Nanobody variants against bacterial holo-[acyl-carrier-protein] synthase

Target, holo-[acyl-carrier-protein] synthase: MIYGIGTDIVQISRIDTAFKRWGGRFLRRVFTEAEIEYCNTKAQRVSHLALRFAAKEAFAKALGLGFRNGISFRQIEVVHTHNGSPALKLHSKSKDFCEKHGIERNFLSLSDDGDYAIAMVVLEA

Starting nanobody, numbered sequentially along the chain: QLQLVESGGGLVQAGGSMRLSCAASRNIALSQLGWHRQAPGKQRELVAKIVDDYPDYADSVKGRFTISRDNTKNTVYLQMNSLKVEDTAVYYCAAEDMLSGELYWGQGTQVTVSS

Here is the predicted structure of the unmutated complex.
């Protein structure tokens, strides 16, 4: 049964502006060390950062709580399966919340084009 | 829009302590947070700010005031110890959003330190 669905669209240039203005301060507030390291290997680093930002926002929307009740950006990590598909790895309060509410699976889809990055998250209970 | 609401102000005797709270209407994880104050007839001044989880303080309050944040409650705090009459002011919570650059202010809370 679907617990929730969330989608988010992000202007890549807004992420670029925040990164240029705040540097590592911005990155460390939003992304895990693993996410930063992965994105730093990419030619289009900012696009990959924007996709991860959209994924975290989409997850928070799918929960129906946003970033309240201890849910935070770094607890929602975009990883890749061995097939290369993007997935969410949950930590700390985000993981605990899903376990408590019987949310057993999450699904992530990412896409970008031009200055926009979009993420969709489906939570299955 | 981010809304900030201060509380915890009031009357306190010199040498006393007081803790101010600032509740945010949404998540503050992408905000640079600070406290400012405005004494009667003076310009608003920075009291404390948090930079990458490190606090930075005005010289006049160093060692007496402590800023902290609780992201789980979307709240920022100012613990004020060893209060002086000179600390009498309206205290404002401030947040700058890292993505938009927008600066948000609370309505202020009065702190009055009596001798």
């Amino acid at each position: 049964m679907i617990y929730g669905i969330g989608t988010d669209i992000v202007q890549i240039s807004r992420i670029d502006t925040a990164f240029k203005r705040w540097g590592g301060r911005f990155l460390r507030r939003v992304f895990t060390e693993a996410e930063i390291e992965y994105c730093n290997t990419k030619a289009q680093r900012v696009s990959h950062l924007a996709l991860r930002f959209a994924a975290k926002e989409a997850f928070a929307k799918a929960l129906g709580l946003g970033f309240r009740n201890g849910i935070s950006f770094r607890q929602i990590e975009v990883v890749h399966t061995h097939n290369g598909s993007p997935a969410l790895k949950l930590h700390s309060k985000s993981k605990d919340f899903c376990e408590k509410h019987g949310i057993e699976r999450n699904f992530l889809s990412l896409s970008d084009d031009g200055d926009y990055a979009i993420a969709m998250v489906v939570l299955e209970a | 829009q981010l809304q900030l609401v201060e509380s915890g102000g009031g009357l306190v005797q010199a040498g006393g302590s007081m803790r101010l709270s600032c509740a945010a209407s949404r998540n503050i994880a992408l905000s640079q947070l600070g406290w400012h104050r405005q004494a009667p007839g003076k310009q608003r001044e920075l009291v404390a700010k948090i930079v990458d989880d490190y606090p930075d303080y005005a010289d006049s309050v160093k060692g007496r005031f402590t800023i902290s944040r609780d992201n789980t409650k979307n709240t920022v705090y100012l613990q004020m110890n060893s209060l002086k009459v000179e600390d009498t002011a309206v205290y404002y919570c401030a947040a700058e959003d890292m993505l938009s650059g927008e600066l948000y202010w609370g309505q202020g809370t009065q702190v009055t330190v009596s001798s």

All structures and mutational effects were predicted computationally rather than measured.

1. The first nanobody mutant, I28Y with E96W, greatly underperformed the starting design in silico. Binder I28 in CDR1 had made no consistent contact, whereas E96 in CDR3 had formed a salt bridge with target R21 and rested against target W22. The mutant could not be placed reliably, so the lost charge and added bulk were only possible causes. The starting design remained the current lead.

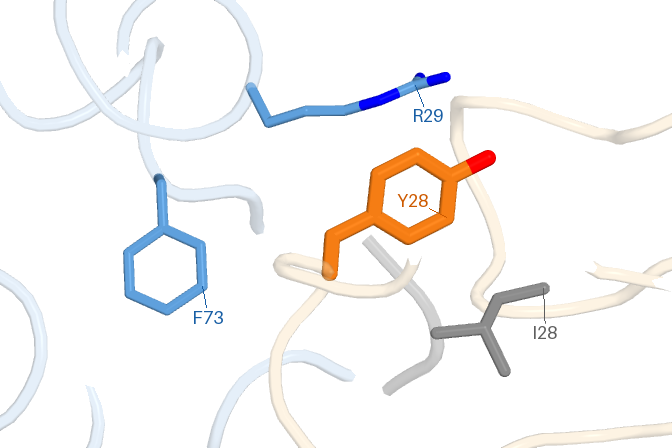
Binder I28Y near target R29 and F73, with the old side chain gray, the new one orange and target residues blue. Throughout, dashed lines are the polar contacts of just the one model drawn; the description keeps to bonds found in a majority of the models.

2. Combining D52S with E96D also underperformed by a wide margin and was rejected. Binder D52 in CDR2 had lain against target R25 and paired with target R28. Serine removed that charge, while aspartate shortened the acid at binder position 96. Both salt bridges may have suffered, but no dependable binding geometry emerged to show this.

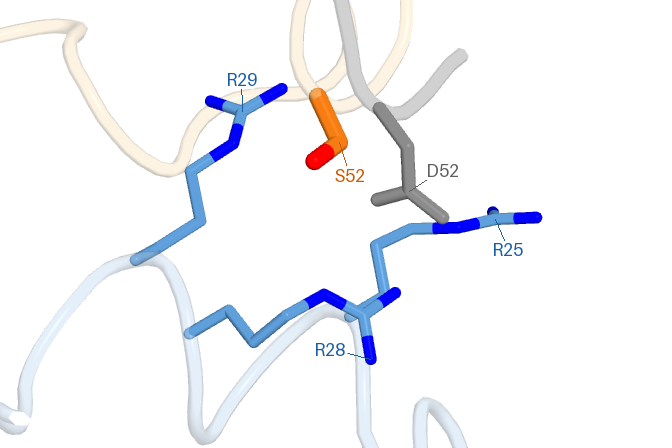
Binder D52S, superimposed on the earlier design's pose, with target R25, R28 and R29.

3. With S31Q and D52F, the nanobody outperformed the starting design and became the current lead. Binder position 31 lost its backbone hydrogen bond to target R29. The new F52 gave up the salt bridge to target R28 but lay against target W22, R25 and R29, plausibly because an aromatic ring suits both tryptophan and the flat faces of arginines. Binder N27 gained a backbone hydrogen bond with target F67, while binder E96 lost its salt bridge. Neither mutation could be credited alone.

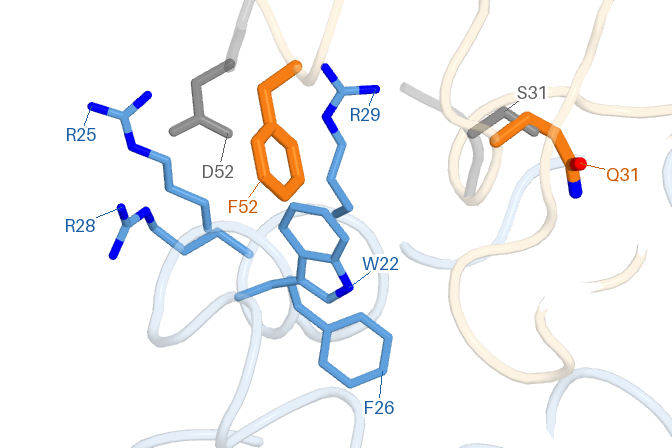
Binder D52F and S31Q with target W22, R25, F26, R28 and R29.

4. L99V in CDR3 performed about as well as the current lead and was not retained. Valine reached the same target residues as leucine, I15, F26 and F53, and binder S100 added a backbone hydrogen bond to target R14. This hydrophobic patch appeared to tolerate a smaller aliphatic side chain.

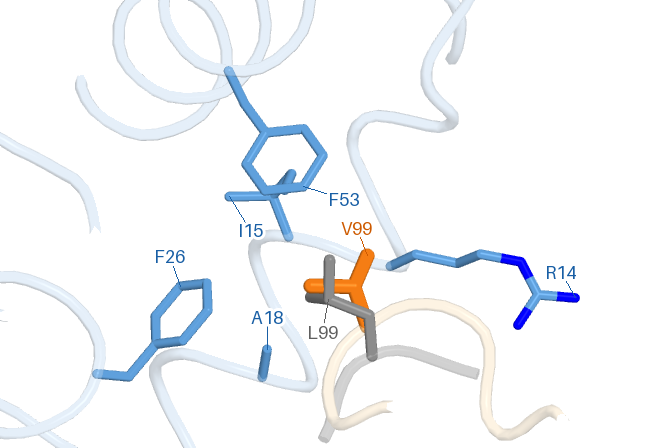
Binder L99V with target R14, I15, A18, F26 and F53.

5. The CDR1 pair N27S and L30V underperformed severely in silico and was discarded. Binder N27 had met target F67 through both packing and a backbone hydrogen bond, and binder L30 had nestled among target F26, V30, F53 and F73. Shortening both side chains may have loosened the loop's hold on this nonpolar surface, although the mutant's placement was too uncertain to tell.

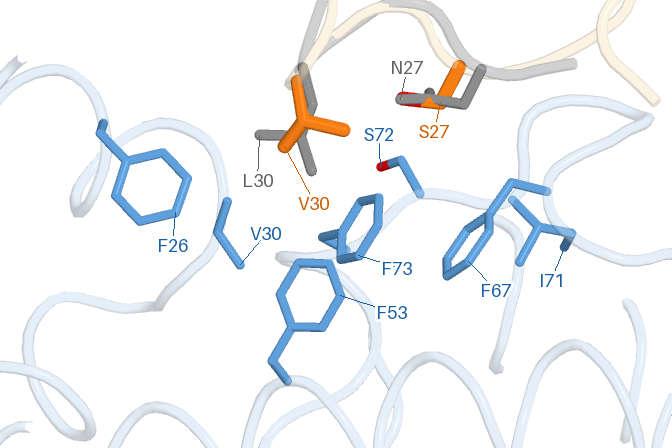
Binder L30V and N27S with target F26, V30, F53, F67, I71, S72 and F73.

6. A mutant carrying F52S and L99F roughly matched the current lead, which was kept. Serine lost the ring's contact with target W22 but hydrogen-bonded to target R25 and, through the backbone, to R29. Binder F99 extended leucine's contacts to target V10 and R14, and the salt bridge from binder E96 returned. Gains and losses may have cancelled.

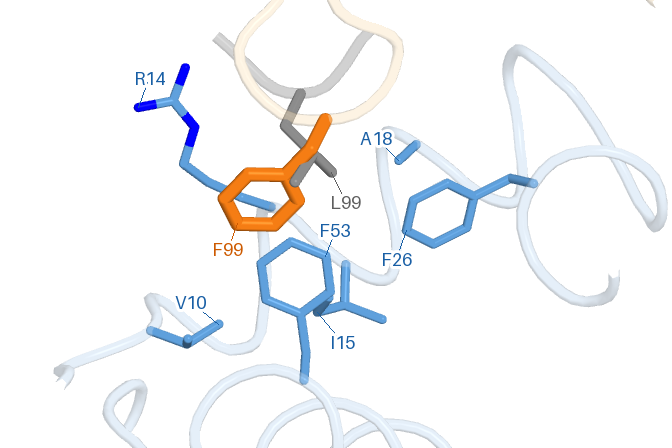
Binder L99F with target V10, R14, I15, A18, F26 and F53.

7. N27W underperformed and was set aside. Tryptophan kept contact with target F67 and also reached target F73, but the hydrogen bond between the backbones of binder residue 27 and target F67 disappeared. A close polar fit therefore seemed more valuable here than extra aromatic surface.

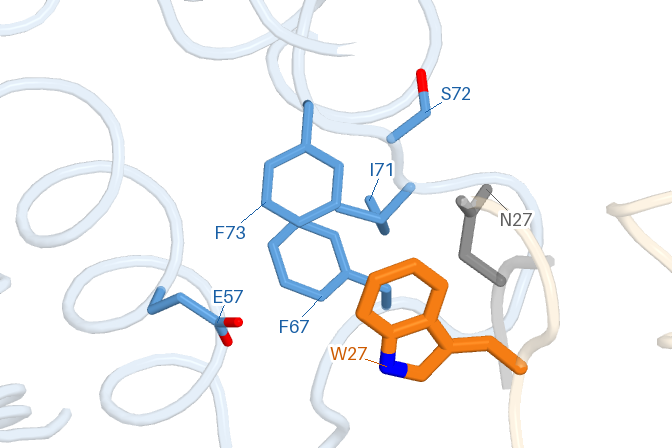
Binder N27W with target E57, F67, I71, S72 and F73.

8. Together, F52D and L99Y left performance essentially unchanged, and neither was adopted. Aspartate retained only target R25 among the ring's partners. Tyrosine lost target F26, kept I15 and F53, reached V10 and R14, and hydrogen-bonded to the backbone of target Q11. Binder E96 regained its salt bridge and binder M98 added contacts with target F26 and R29, perhaps offsetting the losses.

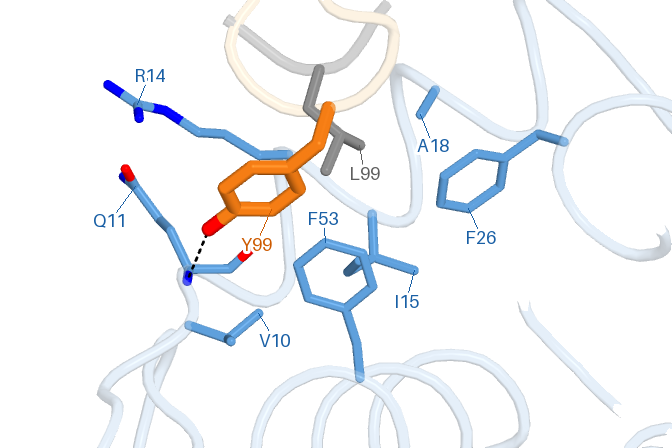
Binder L99Y with target V10, Q11, R14, I15, A18, F26 and F53.

9. Y54N with M98Y greatly underperformed the current lead and was dropped. Binder Y54 in CDR2 had leaned on target R25 and hydrogen-bonded to it, while binder M98 in CDR3 had touched target W22. Asparagine offered less packing surface, and a rigid tyrosine might not have fitted where methionine did. Without a credible model of the complex, neither explanation could be confirmed.

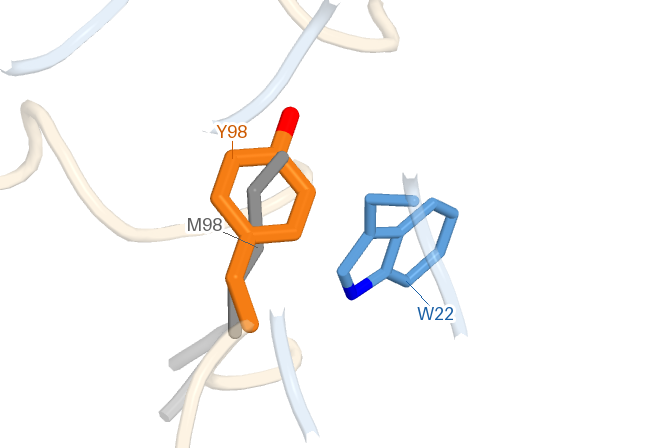
Binder M98Y with target W22.

10. The Q32N and Y54D mutant outperformed the current lead in silico and replaced it. The shorter binder N32 only grazed target W22, against which glutamine had packed. Binder D54 exchanged tyrosine's contacts with target R25 for a salt bridge, and binder E96 again paired with target R21. Charge complementarity with this arginine-rich surface was a plausible explanation, although the two mutations were not tested separately.

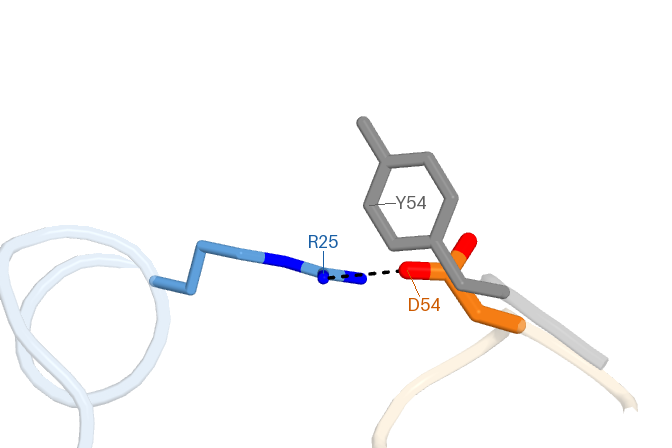
Binder Y54D with target R25.

11. Introducing L30V and D53E gave a mutant on a par with the current lead, and it was not carried forward. Of leucine's four target partners, valine kept only F73. Glutamate preserved the salt bridge from binder position 53 to target R29, and binder M98 gained contact with target F26. The contacts did not readily explain why so much lost packing cost so little.

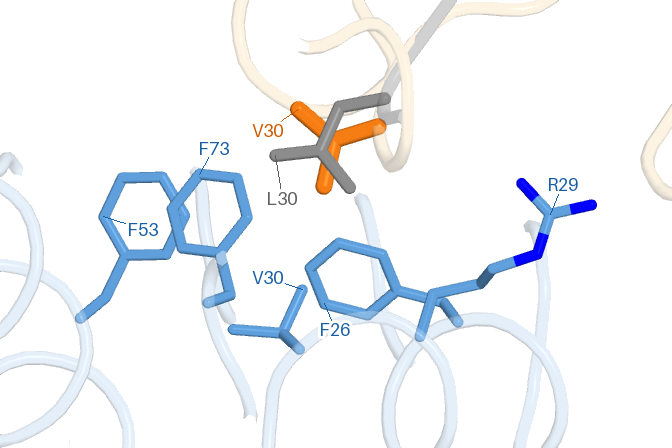
Binder L30V with target F26, R29, V30, F53 and F73.

12. M98V alone outperformed the current lead and was carried forward. Methionine had touched target W22 and made a backbone hydrogen bond to it. Valine lacked that bond but sat against both target W22 and F26, suggesting that a compact, branched side chain fitted these rings better. Binder N27 also gained a hydrogen bond to the backbone of target F67.

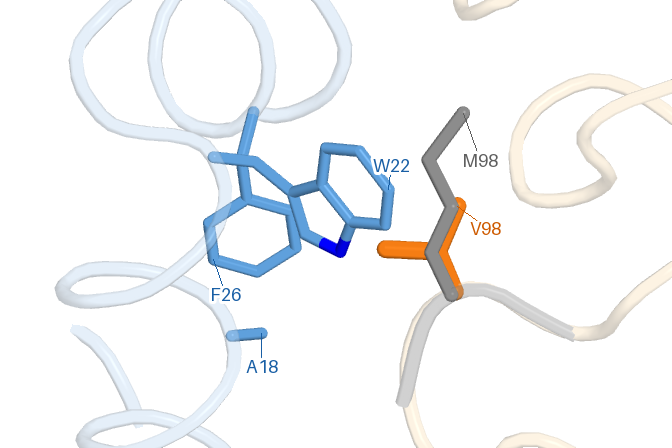
Binder M98V with target A18, W22 and F26.

13. Pairing A29D with F52D underperformed in silico, leaving the current lead in place. Binder residue 29 kept its backbone hydrogen bond to target R29 but lost contact with target F73. Binder D52 formed salt bridges with target R25 and R29 while surrendering the ring's contacts with target W22 and F26, and binder L30 lost target F26 and V30. The added charge pairs apparently did not repay the lost nonpolar packing.

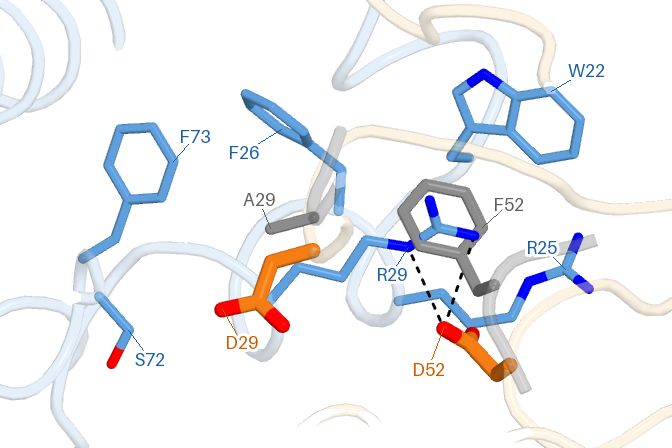
Binder F52D and A29D with target W22, R25, F26, R29, S72 and F73.

14. The single mutation N32D underperformed and was rejected. Both side chains made only marginal contact with target W22, but in the mutant binder V98 lost that tryptophan, while binder L99 gained target I15. A charge beside the aromatic patch may have disturbed nearby packing, though the contacts of residue 32 itself offered no explanation.

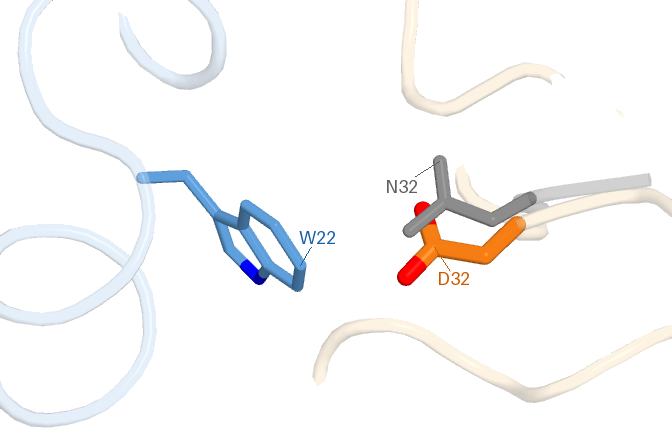
Binder N32D with target W22.

15. With L30I, the nanobody underperformed the current lead, so leucine stayed. Isoleucine retained target F26, F53 and F73 but missed V30. Binder A29 also lost target F73, and binder E96 lost its salt bridge. Altered side-chain shape may have shifted the interface, but lost packing alone was an insufficient explanation, since valine had lost more alongside D53E without an evident penalty.

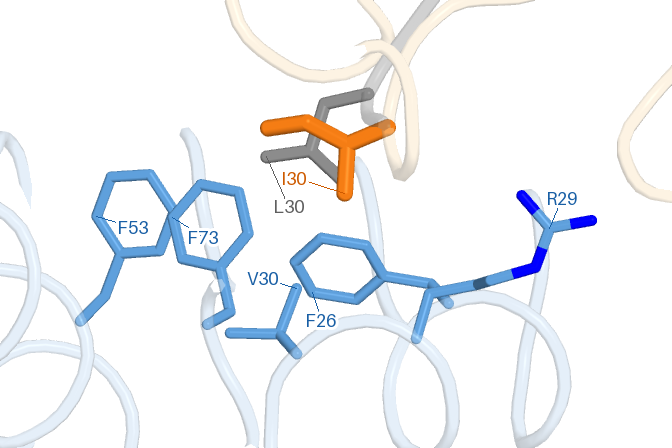
Binder L30I with target F26, R29, V30, F53 and F73.

16. On its own, L99Y underperformed in silico and was not kept. Tyrosine again traded target F26 for V10, R14, I15 and a hydrogen bond to the Q11 backbone, while keeping target F53. Binder A29 lost target F73, and binder E96 lost its pairing with target R21. The same mutation had been tolerated alongside F52D, when binder M98 took up contact with target F26, so its effect probably depended on the surrounding sequence.

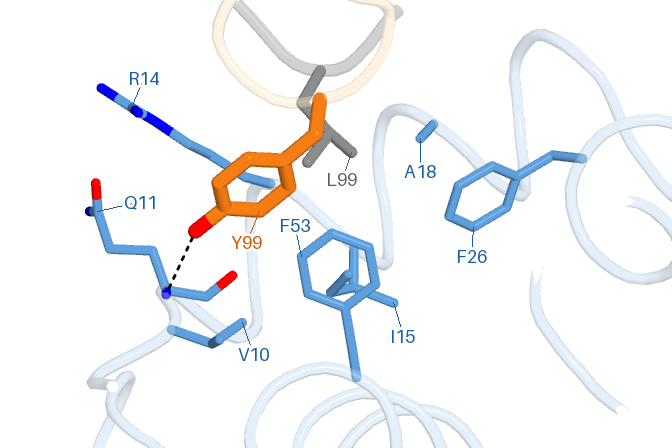
Binder L99Y with target V10, Q11, R14, I15, A18, F26 and F53.

The best design overall was mutant 12, carrying S31Q, Q32N, D52F, Y54D and M98V. It greatly outperformed the starting nanobody in silico, and its interface was predicted with moderate confidence.

Final nanobody: QLQLVESGGGLVQAGGSMRLSCAASRNIALQNLGWHRQAPGKQRELVAKIVFDDPDYADSVKGRFTISRDNTKNTVYLQMNSLKVEDTAVYYCAAEDVLSGELYWGQGTQVTVSS

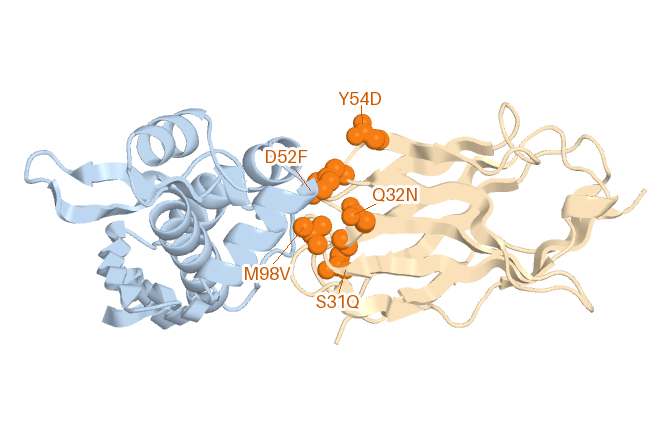
The final complex, with the target pale blue, the binder pale orange and side chains that differ from the start shown as orange spheres.

The predictions favored a binder that covered the target's aromatic surface with nonpolar side chains and met the neighboring arginines with acids. In CDR1, this meant asparagine at 27 to hydrogen-bond with the target F67 backbone, alanine at 29 against target F73, and leucine at 30 among target F26, V30, F53 and F73. In CDR3, it meant valine at 98 against target W22 and F26, and a modest aliphatic residue at 99 against target F26 and F53. Binder F52 spanned aromatic and arginine side chains, although it was replaceable when position 99 was also enlarged. Binder D53, D54 and E96 paired with target R29, R25 and R21, respectively.

The predictions disfavored tryptophan at binder position 27, isoleucine at 30, aspartate at 32 and, in the final background, tyrosine at 99 or aspartates at both 29 and 52. The largest losses came from double mutants that altered binder E96, shortened N27 and L30 together, or combined Y54N with M98Y. Extra bulk or charge was best avoided where it displaced an existing backbone hydrogen bond or nonpolar packing against the target's aromatic rings.